The target was a bacterial HD domain-containing protein.

Target sequence: MYCNLIAKELKLDKDFIKKITLASPLHDVGKIGIPDNILLKPGKLTKEEFEIMKTHTLIGAKILDNSKQDLIKFAKEIALYHHEKYNGNGYPYNLKGEEIPLSARIVAIADVFDALTSKRPYKDPYPIPDTINIIKQEANQHFDPEITNIFLKNIKDIVEIRYLLA

Starting minibinder sequence: QYERARKEIRVRQIKTLIRLIELEFDIVESEGEDSEKLKRKLRKLKAKLERFEEDIERGRATDEQRKELYQEALEVIEEVDEALQ

Computed backbone of the complex, before any changes:
């Protein structure tokens, strides 16, 4: 839902919008391969445990490794790269800036907004104003600044989507 | 409660995998090839995933079942890829 809105406001073509809408929910499919004692751990992961958690991007890419279907290739791209950071400090490959596929740059901000504002096991959601401030501070760091600008300009519609999903 | 939170995390994962299987099924349907064997495998895998989701909700799910379903999903997806080449 968020990715659809962001892609529309970026004026991306209809095929891109369709693919990101269908594929973005698959970004964490690789978590099926993460051990329960890491995935379900309450609280903070150790450095070693986090290295294992990061592999969900690679596992997801492996599950989605079907080179013939454009939609599945699109989903693989998102799963593999959605934790890359615009400043080059993400994973799994430390891609920087526009080396990161556009699909993954869009999913990155949507995923963080969803994670911060949704009720999660062992964690209450952040208030919307606090979430907005976090996202603003991460422009040009974690997130693509152009995508962040579009996200923030459309925050009212994004918040409305959040309440529909609640 | 920790148990409910753990169930919710696992159910979300299984629903994600079910969504992937549904997309694979739609691809097989759209390609127009004789693919009845693949369709049966995808339907069977989806049914197994749905049963595992129920087992999670009822507290019967094991980590061994998860690992087996993950491996079966990889194998079925690989078969779809090979058939569509």

All structures and binding outcomes described here were computed, and none was measured.

Round 1 combined R66Y and L74R in the binder's third helix, and predicted binding stayed about the same. Arg66 had formed a salt bridge with target Asp36, whereas tyrosine only grazed target Ile32. Leu74 had rested against target Ile63, and arginine found no lasting partner. The contacts did not explain why these losses were tolerated, and the starting design remained the running best.

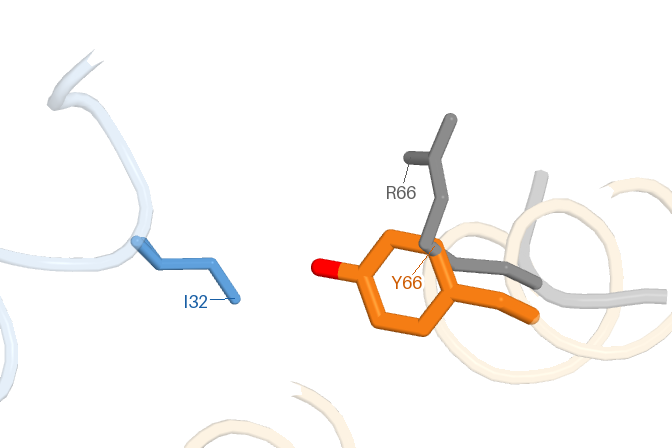
R66Y near target Ile32, with the old binder laid onto the new pose, the old side chain gray, the new one orange and the target blue. Dashes in these pictures mark polar contacts in a single prediction; the text goes by what most predictions agree on, which may be fewer bonds.

In round 2, Y2L and I27Y in the first helix were expected neither to help nor to hurt, and were dropped. Leucine preserved the contact Tyr2 had made with target Tyr122. Ile27 had met target Gln69 and Ile72, while tyrosine met only Gln69.

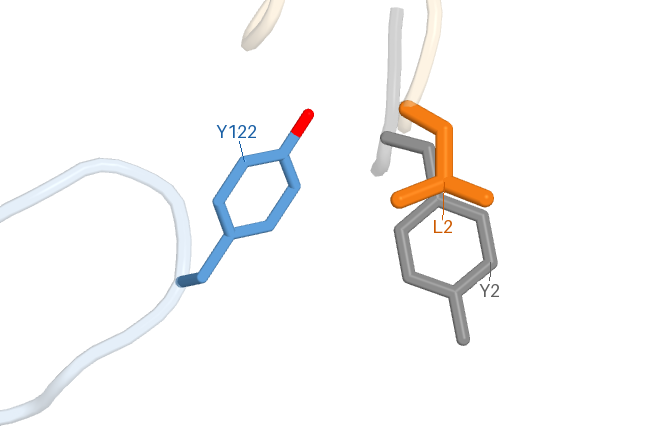
Y2L beside target Tyr122.

Round 3 tried L74F alone, and the calculation favored it. From the third helix, leucine had reached only target Ile63, but phenylalanine reached target Ile32 as well. Its broad ring probably covered these two hydrophobic side chains more fully. Some first-helix contacts also rearranged, with binder Arg6 gaining a salt bridge to target Asp36. This design became the running best.

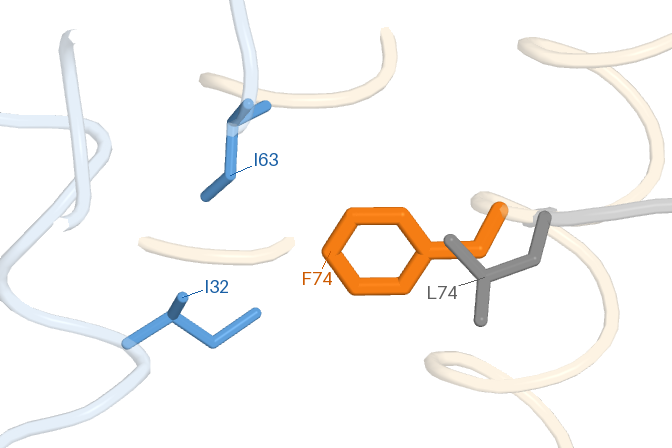
L74F with target Ile32 and Ile63, the old binder overlaid on the new pose.

R58A, in round 4, left predicted binding essentially unchanged and was not kept. Neither arginine nor alanine at this second-helix position made sustained contact with the target.

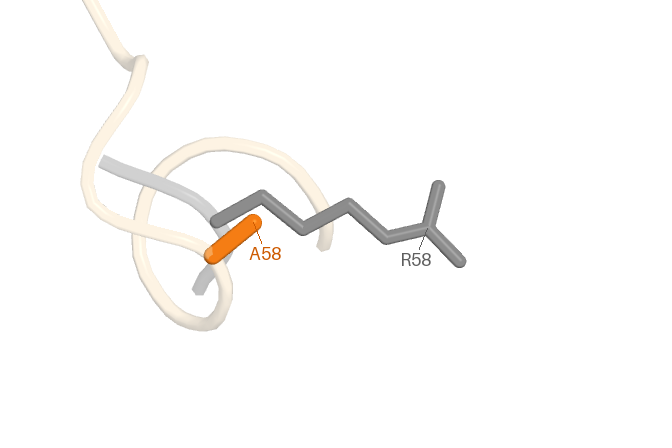
R58A, with no target residue close enough to draw.

Round 5 paired Q1H with D81N, and the calculation showed no preference, so neither was retained. At the binder's N-terminus, histidine lost the faint contact between Gln1 and target Tyr122. In the third helix, asparagine brushed target Asn66 and Ser67 just as Asp81 had.

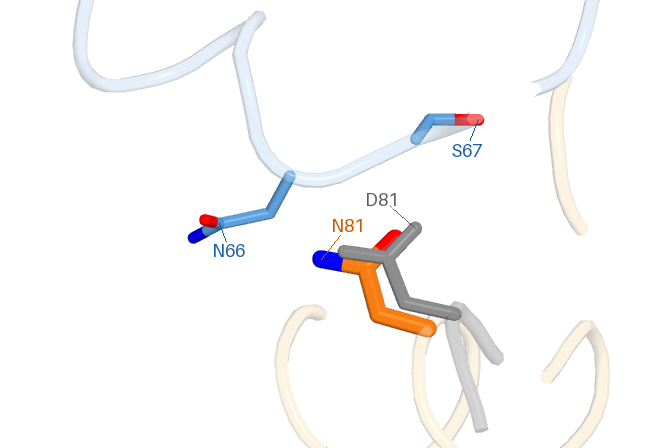
D81N beside target Asn66 and Ser67.

Round 6 introduced R6Q and D63K, and predicted binding was stronger. In the first helix, glutamine gave up arginine's salt bridge to target Asp36 but stayed against target Leu40, hydrogen bonding to its backbone and to target Tyr122. In the third helix, Asp63 had lacked a steady partner, while lysine lightly touched target Asp36, where a positive charge plausibly fitted better. Binder Arg10 also gained hydrogen bonds to the backbone of target Lys31 and Ile34. Neither change could be credited alone, and both entered the running best.

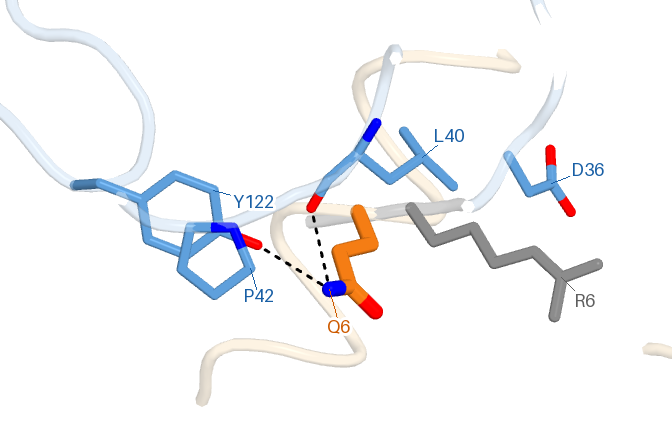
R6Q among target Asp36, Leu40, Pro42 and Tyr122.

With R19Y and L42Y in round 7, predicted binding held level, and the running best stood. Tyr19 in the first helix retained arginine's contacts with target Pro25 and Leu26 and added a hydrogen bond to the backbone of target Leu22. Binder Gln6 and Arg10 lost hydrogen bonds to the target backbone, perhaps offsetting that gain. Position 42, in the second helix, stayed out of the interface.

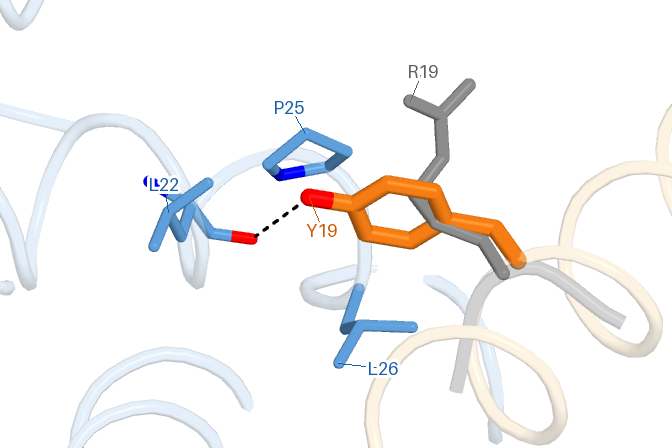
R19Y with target Leu22, Pro25 and Leu26.

Round 8 made the change F74L, which was disfavored by the calculation. Phenylalanine had spanned target Ile32 and Ile63, and leucine held neither. This supported the inference from round 3 that the patch suited a larger ring, and Phe74 stayed.

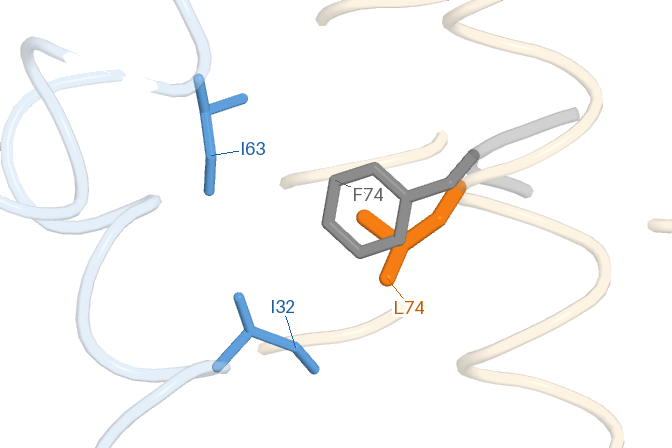
F74L beside target Ile32 and Ile63.

Round 9 brought L20I together with R66M, and predicted binding was far weaker. Leu20 in the first helix had nestled among target Leu26, Leu64 and Ile72, whereas isoleucine met target Leu71 and Ile72. Methionine at binder position 66 traded the salt bridge with target Asp36 for contact with target Ile32, and the binder shifted on the target. Since round 1 had tolerated losing that bridge, a poor fit of the beta-branched isoleucine seemed the likelier cause, though it was not tested alone. Both changes were discarded.

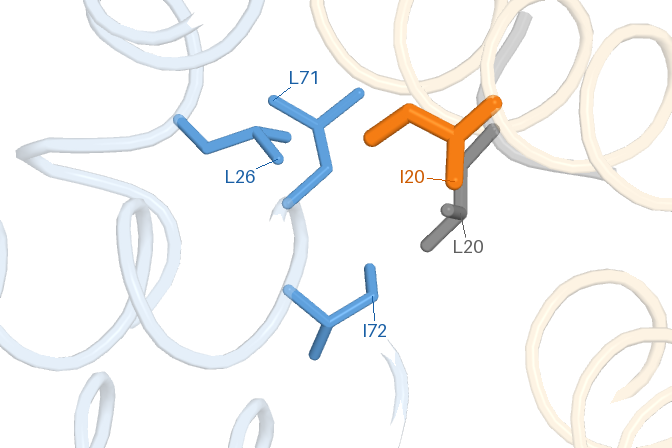
L20I with target Leu26, Leu71 and Ile72, the old binder overlaid on the new pose.

The round 10 pair, L20M and F74M, was expected to hurt and was set aside. Met20 kept leucine's contacts with target Leu26 and Leu64 but exchanged target Ile72 for Ile63. Met74 only skimmed target Ile63, where the ring had covered both it and Ile32. Flexible methionines may have filled these hydrophobic sites less snugly, but their effects could not be separated.

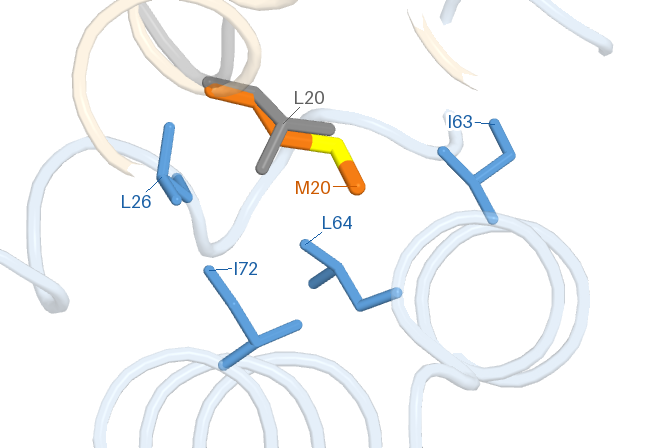
L20M among target Leu26, Ile63, Leu64 and Ile72.

In round 11, A5V and L84Y gave weaker predicted binding, and neither was kept. In the first helix, valine retained alanine's contact with target Pro121 and added target Tyr122. At the end of the third helix, tyrosine lay against target Gln69 as leucine had. Extra bulk may have been unwelcome at either site, but the contacts offered no clear explanation.

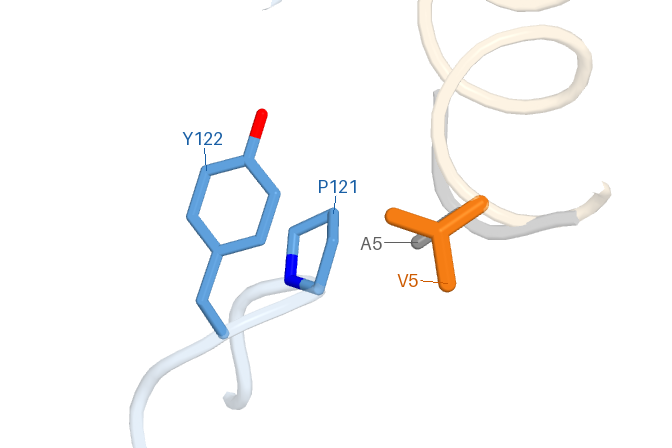
A5V beside target Pro121 and Tyr122.

The calculation was indifferent to K44R in round 12, so the running best stood. This second-helix change conserved the positive charge, and neither side chain engaged the target.

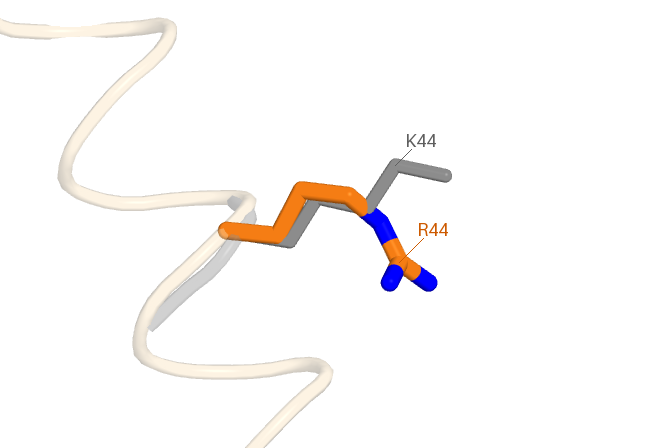
K44R, with no target residue near enough to show.

Round 13 tested Y2R and R10T, which together were strongly disfavored by the calculation. Binder Arg10 had formed a salt bridge with target Asp36, leaned on target Leu39 and hydrogen bonded to the backbone of target Lys31, Ile32 and Ile34. The much shorter threonine did none of this. Arginine at binder position 2 met target Leu40 and Pro42 in place of Tyr122, and the binder adopted a different pose. Losing the Arg10 network probably mattered most, although Y2R could have contributed. Both were rejected.

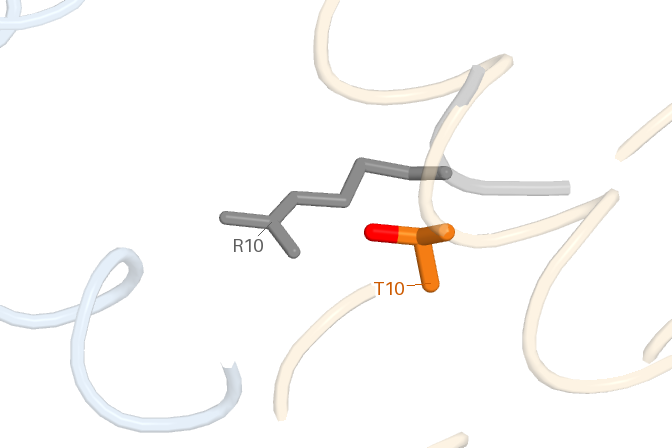
R10T, with the old binder overlaid on the new pose and no target residue close enough to draw.

Q1M and V11A, in round 14, were expected to help and joined the running best. Neither the N-terminal residue nor position 11 in the first helix had a steady target partner before or after. Elsewhere, binder Ile9, Gln13 and Leu23 gained contacts with target Tyr122, Leu39 and Ile72, respectively, while binder Gln6 and Arg10 lost hydrogen bonds to the target backbone. Any benefit was presumably indirect, and the contacts did not identify its source.

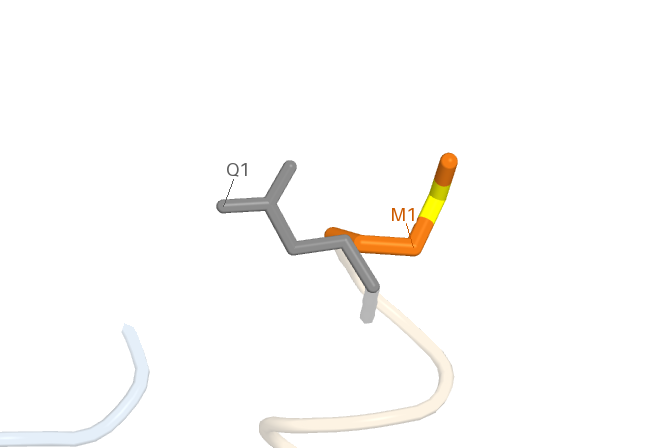
Q1M, with no target residue near enough to show.

Round 15 applied D81N alone, with no appreciable difference in predicted binding, and it was not carried forward. Aspartate had lain against target Asn66 and Ser67, while asparagine kept only Ser67. As in round 5, the negative charge appeared dispensable.

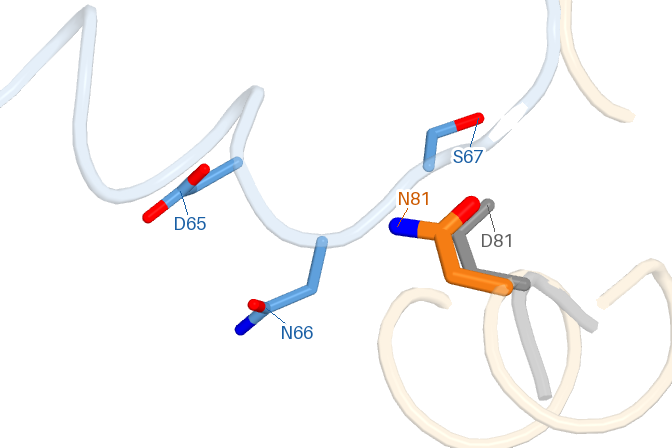
D81N near target Asp65, Asn66 and Ser67.

The best design overall came from round 14 and carried Q1M, R6Q, V11A, D63K and L74F. Its predicted binding was far stronger than that of the starting design, and its interface was modelled with confidence.

Final sequence: MYERAQKEIRARQIKTLIRLIELEFDIVESEGEDSEKLKRKLRKLKAKLERFEEDIERGRATKEQRKELYQEAFEVIEEVDEALQ

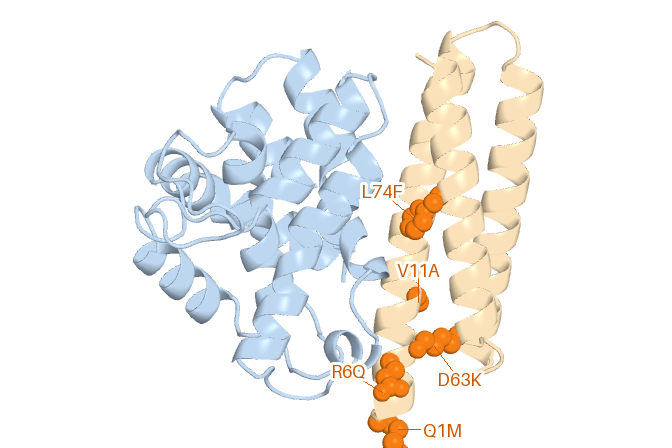
The final complex, with the target pale blue, the binder pale orange and side chains that differ from the start as orange spheres.

Taken together, the predictions favored a binder whose first helix laid mostly nonpolar side chains along the target. Binder Tyr2, Ala5 and Ile9 covered the target loop at Pro121 and Tyr122, while binder Thr16, Leu20, Leu23 and Ile27 covered the surface formed by target Leu26, Val29, Leu64, Leu71 and Ile72. In the third helix, phenylalanine at position 74, bridging target Ile32 and Ile63, was the one preference isolated by single changes.

The favored polar arrangement placed a long, positive side chain at binder position 10 against target Asp36, with Gln6 and Lys63 supported only as a pair. Binder Gln13 hydrogen bonded to the backbone of target Lys31 but was never varied. The calculation disfavored replacing Phe74 with leucine, along with paired changes that removed Arg10, reshaped Leu20 or enlarged Ala5 and Leu84. It was largely indifferent to the charge at binder position 81 and to the changes tried in the second helix.